# Side-chain substitutions in a nanobody against RidA

The target is the enamine deaminase RidA from Paenibacillaceae.

Target sequence: MKEYIKSGLPLAYSDAVIIDKTIFVAGQGPDNLDVAFEDQIGQTIKNLEKVLLKVEASLKDVVKVTVILNYEKITPQMLEEVYKDYFTEPYPARTVFNSDIGFNIQIDAIAVKS

Starting nanobody, numbered sequentially like the target: QVQLVESGGGLVQAGGSLRLSCAASGSISNFLLLGWYRQAPGKERELVAAITTRGRIAYADSVKGRFTISRDNAKNTVYLQMNSLKPEDTAVYYCNFAPAVGALSRAGLRFYWGKGTPVTVSS

Predicted starting complex, target first:
């Protein structure tokens, strides 16, 4: 059974899609760009967590993440220093890549409820 | 970068009307999403209304039929006409503009926020 979590915006995407126990979470970003880069990473992960909580899941249910960084602003090392405070073993599978996305960090995720 | 200034808030009796304005310091013709949010004390900021460059509009269910969002690109201004106001509409109202940068999803929307304009609706 599929459930679509509306974004509430007049744009063509859902905040999440749930298929049975599997949750596909749309890309999340920081709340603002005028804070430290480490804070932008934390905001992004907390925004991901907020979507998961709405569907009765948590960061511990995440099995795959994709992280897009603007490497000119946020390096993979900066990401790692903050990311490890939110994700614990067993770690999700992770892809990280560089792109000029017009902001500094985006994270999407796939989670599986236990 | 772009500065946003809200105006038009104030104290109003229930059933009354207000028109909020949000003036931008630069052109708004290239922004993907223009919107109004509100935050009541102790609550998270919530969407009130949003409009895209092509004129697609979304309203929160609680304001449908009572509020109207519009924009004037020549004046770099977005408006919120608020009719049939209720005490539940009491909040600080913030405008935002989000340029079309990166992905066209929540992550790619970089919200430029105003300082807010308080609205109080008395019963």
């Amino acid at each position: 059974m599929k459930e679509y979590i509306k974004s509430g915006l007049p744009l063509a995407y859902s905040d999440a899609v749930i298929i049975d126990k599997t949750i596909f979470v749309a890309g999340q970003g920081p709340d603002n760009l005028d804070v430290a880069f480490e804070d932008q990473i934390g905001q992004t992960i907390k925004n991901l967590e907020k979507v998961l909580l709405k569907v009765e899941a948590s960061l511990k249910d995440v099995v795959k993440v994709t992280v897009i960084l603007n490497y000119e602003k946020i390096t993979p090392q900066m990401l790692e220093e903050v990311y490890k405070d939110y994700f614990t073993e067993p770690y999700p599978a992770r892809t990280v890549f560089n792109s000029d996305i017009g902001f500094n960090i985006q994270i999407d995720a796939i989670a599986v409820k236990s | 970068q772009v500065q946003l200034v809200e105006s038009g808030g104030g104290l109003v009796q229930a059933g009354g009307s207000l028109r909020l304005s949000c003036a931008a310091s630069g052109s708004i013709s290239n922004f993907l999403l223009l919107g109004w949010y509100r935050q009541a004390p102790g609550k998270e900021r919530e969407l009130v209304a949003a409009i895209t460059t092509r004129g697609r509009i979304a309203y929160a269910d609680s304001v449908k039929g009572r509020f109207t969002i519009s924009r004037d690109n020549a004046k770099n201004t977005v408006y919120l006409q608020m009719n049939s106001l209720k005490p539940e509409d009491t909040a600080v109202y913030y405008c935002n503009f989000a340029p079309a940068v990166g992905a066209l999803s929540r992550a790619g929307l970089r919200f430029y926020w105003g300082k807010g304009t308080p609205v109080t609706v008395s019963s």

None of these binders has been made or tested; all structures and binding effects are computed predictions.

## Step 1: S105Q and R110H

In the binder's CDR3, S105 rests against target Y13, while R110 lies on target P30 and L33 and hydrogen-bonds to the P30 backbone. Replacing both is predicted to leave binding about the same, so the starting design stays.

Q105 hydrogen-bonds to the backbone of target I101, and binder F111 reaches target L33 and F103. However, H110 only grazes the target, and binder R106 loses its bond to target S7. Gains and losses may cancel.

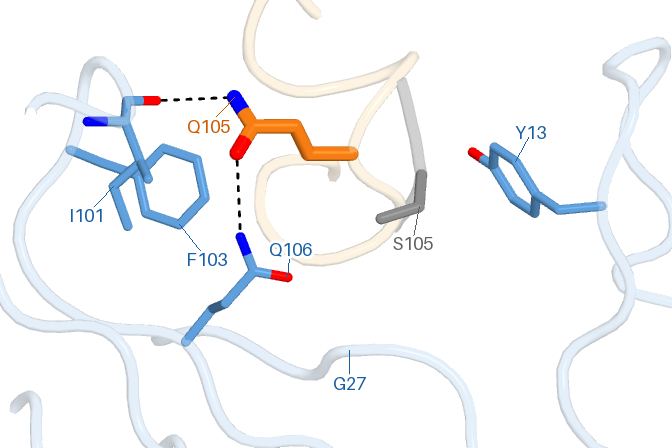
S105Q near target Y13, I101 and F103, with the old side chain gray, the new one orange and target residues blue. The close-ups each come from a single predicted structure, whose polar contacts are dashed; the description keeps to bonds found in a majority of the models.

## Step 2: L33F and T52R

Binder L33 in CDR1 contacts target L9 and P10, and T52 in CDR2 also meets P10. The pair is predicted to impair binding and is dropped.

The complex cannot be modelled reliably. Both new side chains are larger, so crowding around the proline is a possible cause.

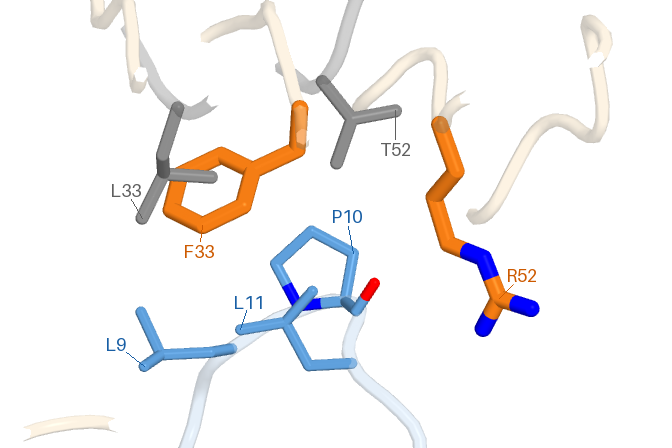
L33F and T52R with target L9, P10 and L11.

## Step 3: L34M and P99I

Neither L34 in CDR1 nor P99 in CDR3 keeps contact with the target. These substitutions are predicted to improve binding, making this the best design so far.

M34 and I99 also stay off the target. Binder R106 gains target L9 but loses its salt bridge to D15, and binder L32 and L33 release target L11 and L9, respectively. The contacts do not explain the gain; a change in loop shape or flexibility might.

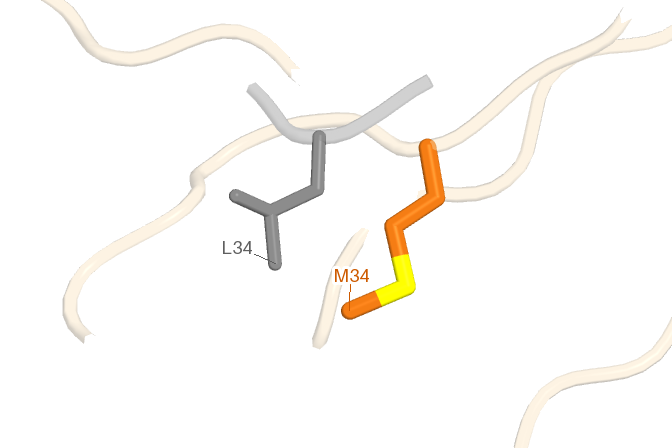
L34M, with no target residue close enough to draw.

## Step 4: L104F and S105I

In CDR3, L104 skims target L11 and Y13, and S105 sits against Y13. Changing the two is predicted to improve binding, and both are carried forward.

F104 settles on target L11, and I105 spans Y13 and G27. Binder A107 reaches target G29, and the salt bridge from R106 to target D15 returns. Larger nonpolar side chains probably shield more of this leucine and tyrosine surface from water.

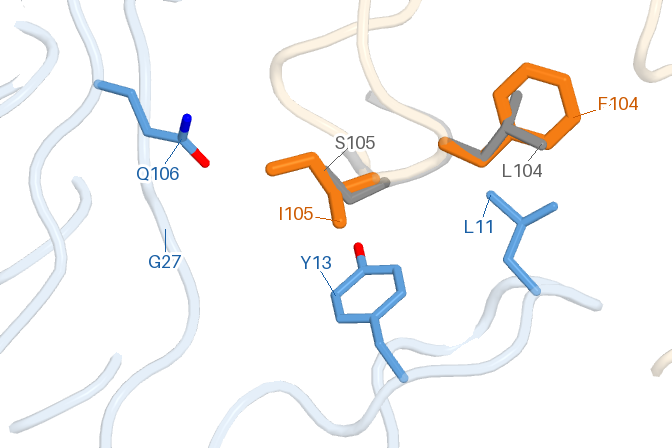
L104F and S105I with target L11, Y13 and G27.

## Step 5: G102N and R106L

CDR3 residue G102 brushes target I101 and F103. Binder R106 hydrogen-bonds to the target backbone at S7, lies along L9, pairs with D15 and bonds to Y13 through its own backbone. The variant is predicted to impair binding severely and is discarded.

No dependable binding arrangement emerges. Leucine cannot supply arginine's polar side-chain contacts, although losing a flexible glycine may also matter.

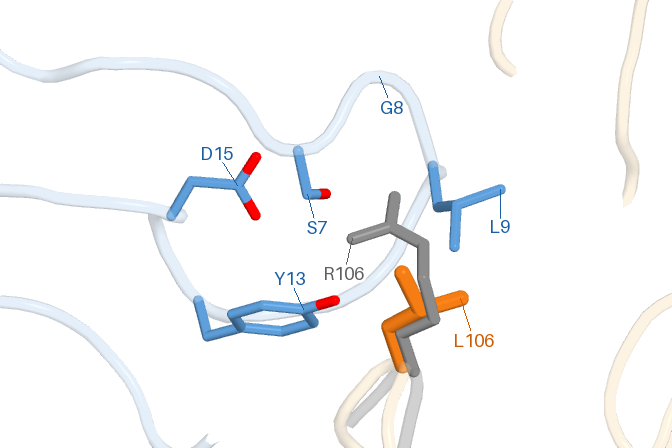
R106L with target S7, L9, Y13 and D15.

## Step 6: G108E and R110S

Within CDR3, G108 lightly touches target F103, and R110 leans on target L33. Together the substitutions are predicted to impair binding greatly, so neither is kept.

The binder shifts, both new residues make only glancing contact, and R106 loses target S7 and L9. A glutamate may not fit where the loop had no side chain, though the loss of R110 could contribute.

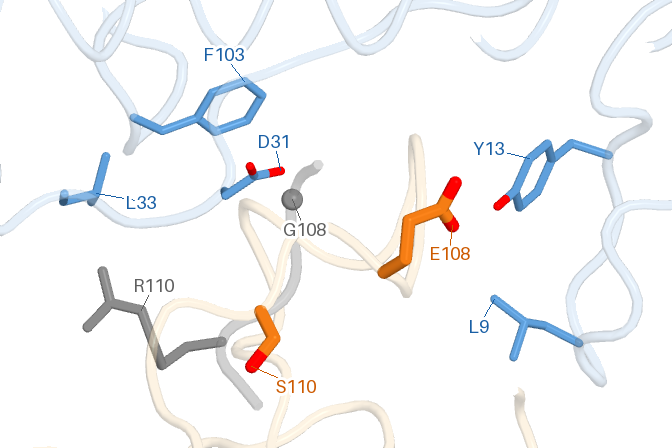
G108E and R110S with target L9, D31, L33 and F103.

## Step 7: I57T and I105S

I57 in CDR2 grazes target P10, while I105 in CDR3 covers target Y13 and G27. This change is predicted to impair binding, and the step 4 design remains the best so far.

T57 stays as peripheral as the isoleucine. S105 keeps Y13 but gives up G27, and the contacts with target G29 and D15 gained in step 4 disappear. The smaller, polar residue at 105 is the likelier cause.

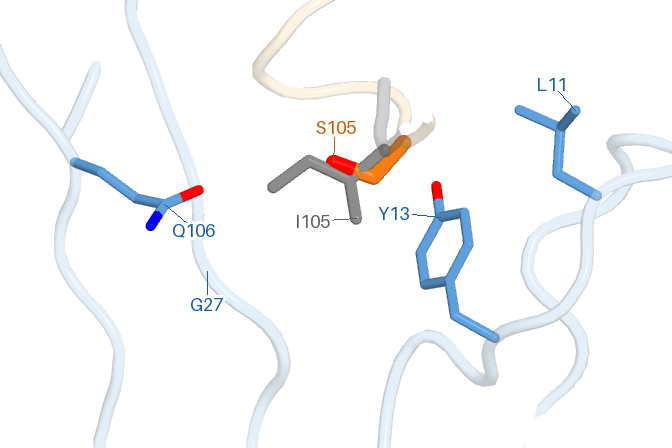
I105S with target L11, Y13 and G27.

## Step 8: I57F and R106G

Binder I57 sits at the edge of target P10, whereas R106 engages target S7, L9, Y13 and D15. Replacing them is predicted to impair binding sharply, and the variant is set aside.

F57 adds no firm contact, and G106 merely brushes target Y13, A26 and G27. Binder I105 and A107 lose contacts too, suggesting that the arginine holds this stretch of CDR3 in place.

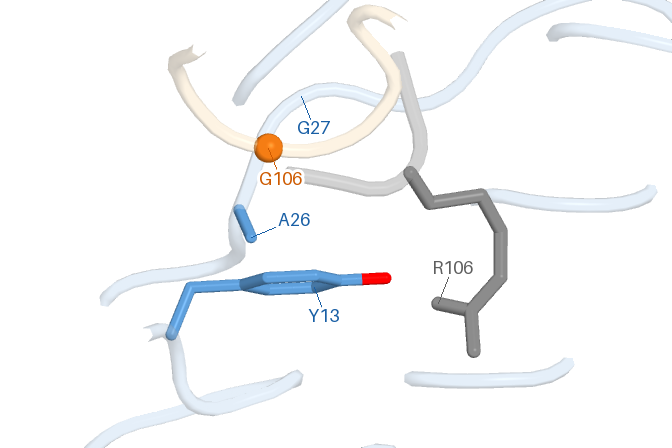
R106G with target Y13, A26 and G27, the old binder laid onto the new pose.

## Step 9: T52E and V101I

Binder T52 lies against target P10, and V101 in CDR3 skims target I101 and G102. The pair is predicted to improve binding and joins the best design so far.

E52 keeps the P10 contact, while the binder's new I101 also reaches lightly toward target L33 and F103. Slightly better nonpolar coverage may help, but the contacts offer no clear explanation. The salt bridge to target D15 is lost again, so it appears dispensable.

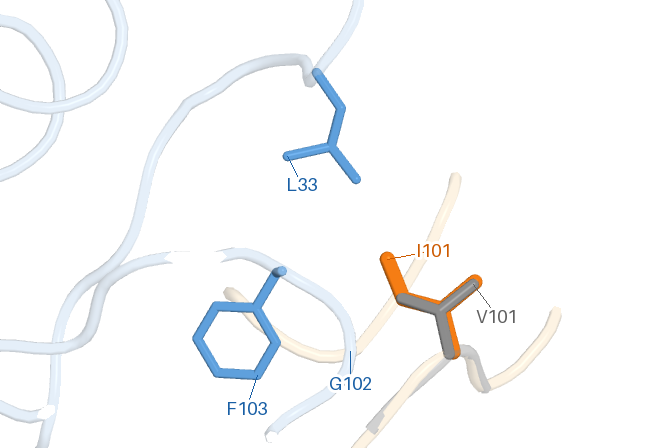
V101I with target L33, G102 and F103.

## Step 10: L32H and A107Q

L32 in CDR1 rests on target L11, and A107 in CDR3 fits against target G29 and F103. These substitutions are predicted to impair binding heavily and are not retained.

H32 largely lets go of L11. Q107 keeps the alanine's partners and adds target Q28, but forms no hydrogen bond. Burying an unpaired amide may be costly, as may putting a polar ring beside the target's leucine.

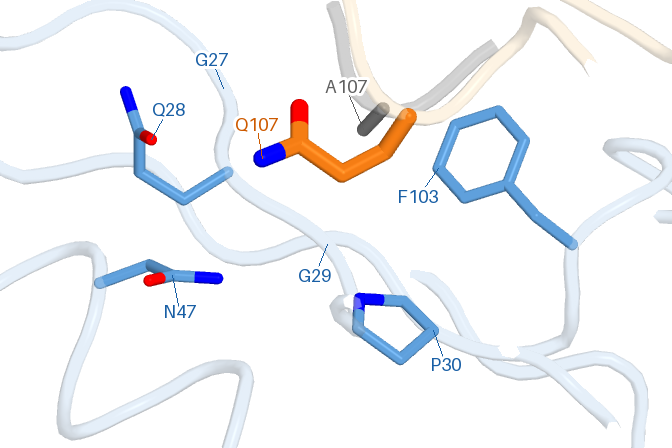
A107Q with target Q28, G29 and F103.

## Step 11: I101V and I105S

Binder I101 lightly touches target L33 and I101 through F103, while I105 lies on target Y13 and G27. Restoring the starting residues is predicted to impair binding by a wide margin, so both isoleucines stay.

V101 no longer reaches target L33, and S105 makes only faint contact. Binder R106 loses target L9, and A107 loses G29. As in step 7, serine seems too small to seat the loop, though valine may share the blame.

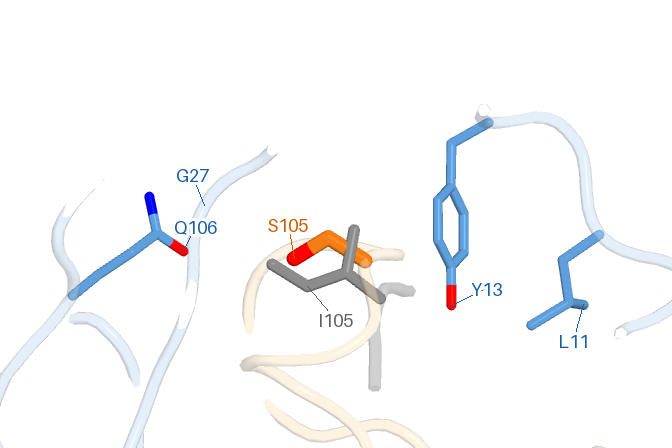
I105S with target L11, Y13, G27 and Q106.

## Step 12: I101Q and L109E

Both CDR3 residues are peripheral: binder I101 near target L33 and I101 through F103, and L109 near target L9 and L11. The substitutions are predicted to impair binding severely and are dropped.

The binder changes position. Q101 grazes only target I101, E109 has no lasting contact, and R106 loses its bond to target S7. Even loosely held residues may need to be nonpolar beside these hydrophobic patches.

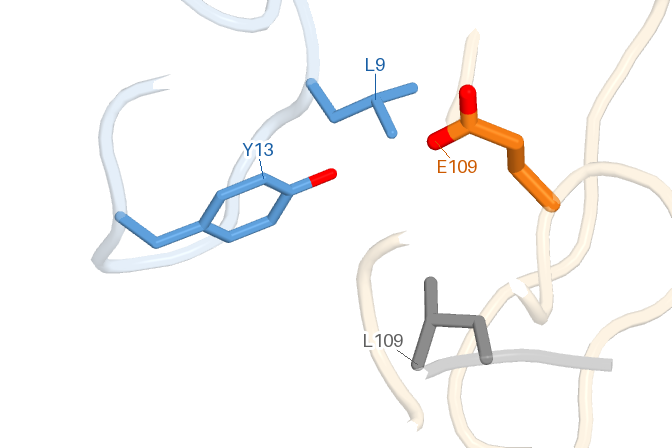
L109E with target L9 and Y13, the old binder laid onto the new pose.

## Step 13: I51Y and G108M

I51 in CDR2 just reaches target P10, and G108 in CDR3 just reaches target F103. Enlarging both is predicted to impair binding greatly, leaving the step 9 design in place.

The modelled complex is too uncertain to interpret. Position 108 may lack room for a side chain, or tyrosine may disturb CDR2.

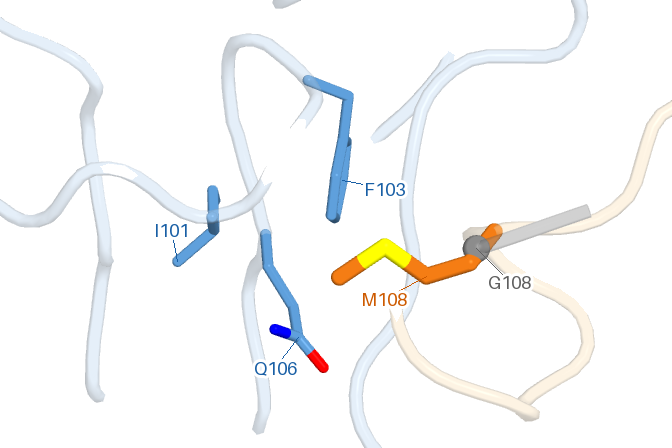
G108M with target I101, F103 and Q106.

## Step 14: L33M and R110H

Binder L33 now contacts target P10 and L11, while R110 has no persistent partner on the target. This pair is predicted to impair binding sharply and is discarded.

No trustworthy bound structure is found. R110H was tolerated in step 1, albeit in a different sequence, so suspicion falls on L33M. Together with step 2, this hints that leucine's shape matters beside the target's proline.

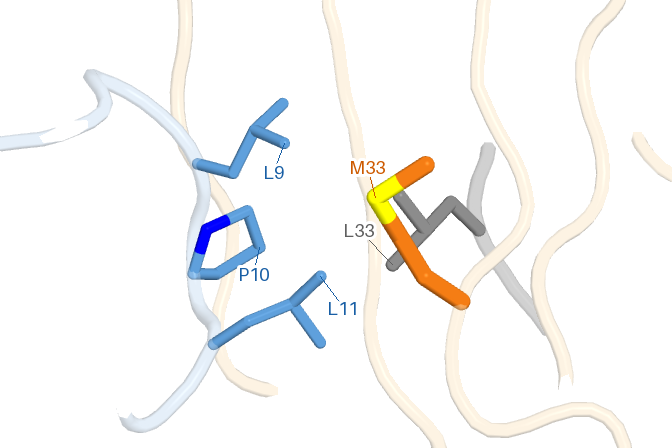
L33M with target L9, P10 and L11.

## Step 15: R106K and G108E

Binder R106 holds target S7, L9 and Y13, and G108 sits lightly by target F103. The variant is predicted to impair binding heavily and is not kept.

K106 retains L9 and the backbone bond to Y13 but misses S7. E108 meets target F103 and hydrogen-bonds to target Q106, yet binder A107 loses G29 and F103. The glutamate may displace its neighbor, and lysine's positive charge may not replace arginine's hydrogen-bonding geometry.

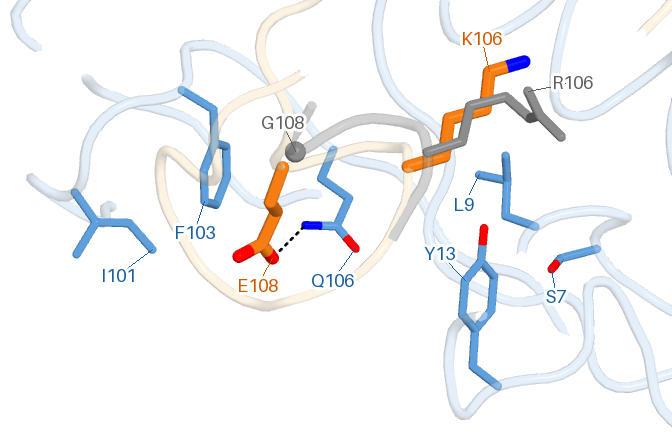
R106K and G108E with target S7, L9, Y13, F103 and Q106.

## Step 16: A58I and I105L

A58 in CDR2 touches only target P10, and I105 covers target Y13 and G27. The substitutions are predicted to improve binding, giving a new best design so far.

I58 stretches across target G8, L9 and P10, while framework L47 releases G8. L105 keeps Y13, binder F111 gains target L9, and binder A103 forms a backbone-to-backbone hydrogen bond with target I101. Fuller coverage of the proline loop and a better-seated CDR3 could both contribute.

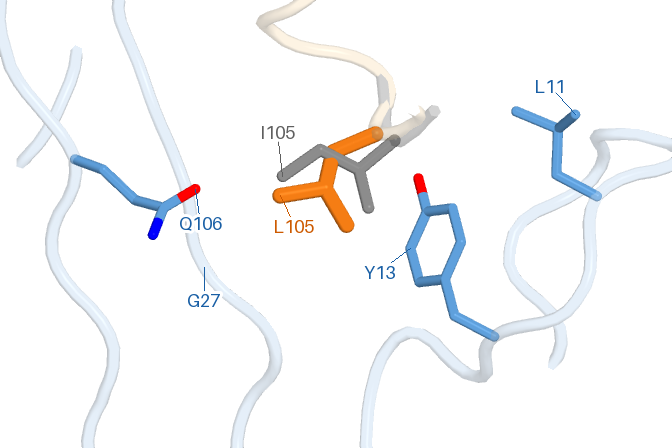
I105L with target L11, Y13 and G27.

## Step 17: L105I and G108S

Binder L105 rests on target Y13, and G108 grazes target F103. Changing them is predicted to impair binding severely, so leucine and glycine remain.

I105 keeps Y13 and S108 presses on F103, but the backbone bond to target I101 disappears, along with contacts to target L11 from F104 and to G29 from A107. Isoleucine served well at 105 earlier, which suggests that even a small side chain at 108 distorts the loop.

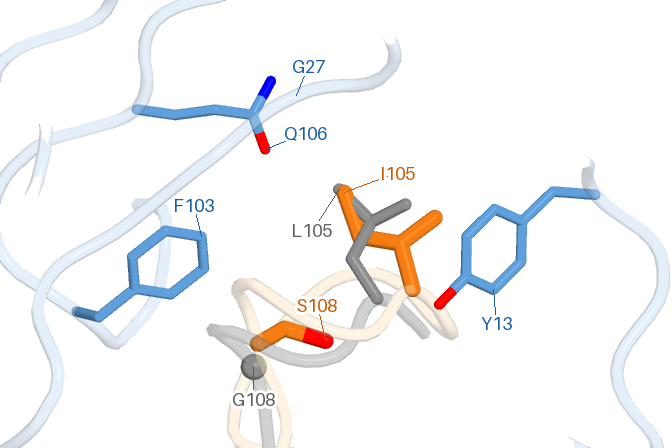
L105I and G108S with target Y13, F103 and Q106.

## Step 18: I58K and F104S

Binder I58 spans target G8 through P10, and F104 covers target L11. Making both polar is predicted to impair binding greatly, and neither change is carried forward.

K58 keeps only P10. S104 meets target F103 and hydrogen-bonds to target Q106, while binder R106 loses S7, L9 and Y13. The new bond probably cannot repay the lost hydrophobic contact and the rearrangement of CDR3.

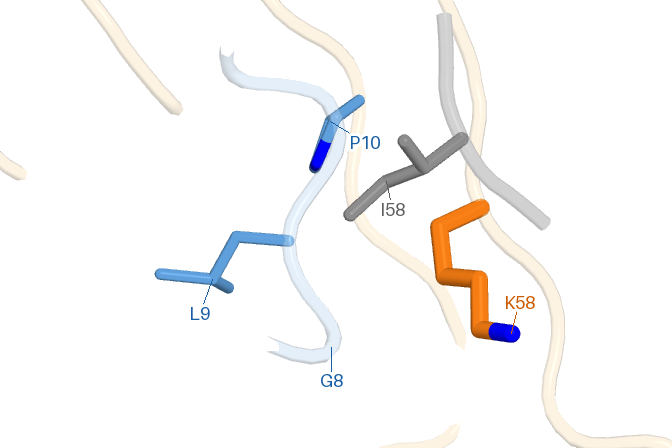
I58K with target G8, L9 and P10.

## Step 19: R56W and R106L

R56 in CDR2 lies along target P10 and L11, and R106 engages target S7, L9 and Y13. Exchanging both for hydrophobic residues is predicted to impair binding sharply, so the variant is dropped.

As with R106L in step 5, the binder finds no reliable placement. Losing the bond to S7 is a plausible cause, though the bulky tryptophan may add to it.

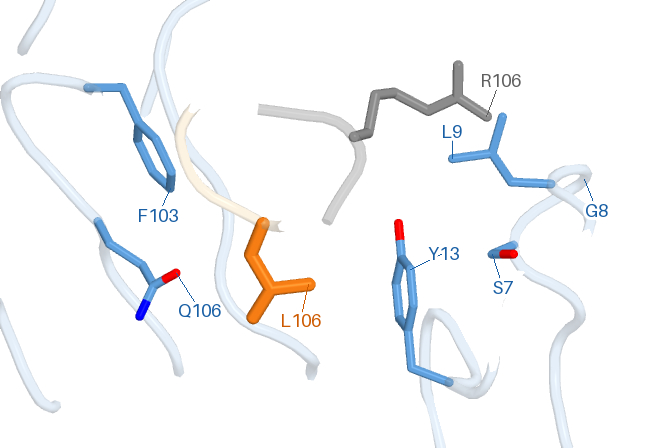
R106L with target S7, L9 and Y13, the variant laid onto the earlier design's pose.

## The resulting design

The best design overall comes from step 16 and carries L34M, T52E, A58I, P99I, V101I, L104F and S105L. It is predicted to bind far better than the starting nanobody, with a confidently modelled interface.

Final sequence: QVQLVESGGGLVQAGGSLRLSCAASGSISNFLLMGWYRQAPGKERELVAAIETRGRIIYADSVKGRFTISRDNAKNTVYLQMNSLKPEDTAVYYCNFAIAIGAFLRAGLRFYWGKGTPVTVSS

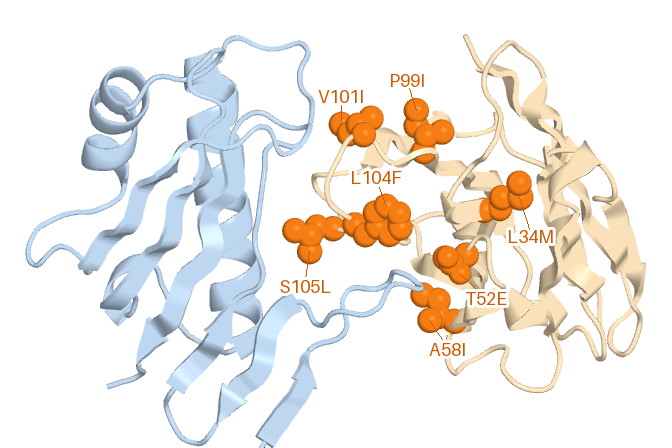
The final complex, with the target pale blue, the binder pale orange and side chains that differ from the start as orange spheres.

## What this target wants from a binder

The predictions favor close, largely nonpolar coverage of the target loop from G8 to L11. Binder L33, A50, E52, R56 and I58 surround target P10, while F104 covers L11 and F111 meets L9. Leucine at 33 and sizable hydrophobic side chains at 58 and 104 appear to suit this surface.

In CDR3, they favor leucine or isoleucine at 105 against target Y13, and arginine at 106 to reach the S7 backbone and lie along L9. A small alanine at 107 fits against target G29 and F103, with glycine beside it at 108. Backbone hydrogen bonds from binder 103 and 106 to target I101 and Y13 complete the interface, whereas the D15 salt bridge seems optional.

The predictions argue against replacing binder L33, R106 or G108, and against polar residues at 32, 58, 101, 104, 107 or 109. Because every substitution came with a partner, these preferences are inferences, strongest at 106 and 108, where several different replacements all accompany large predicted losses.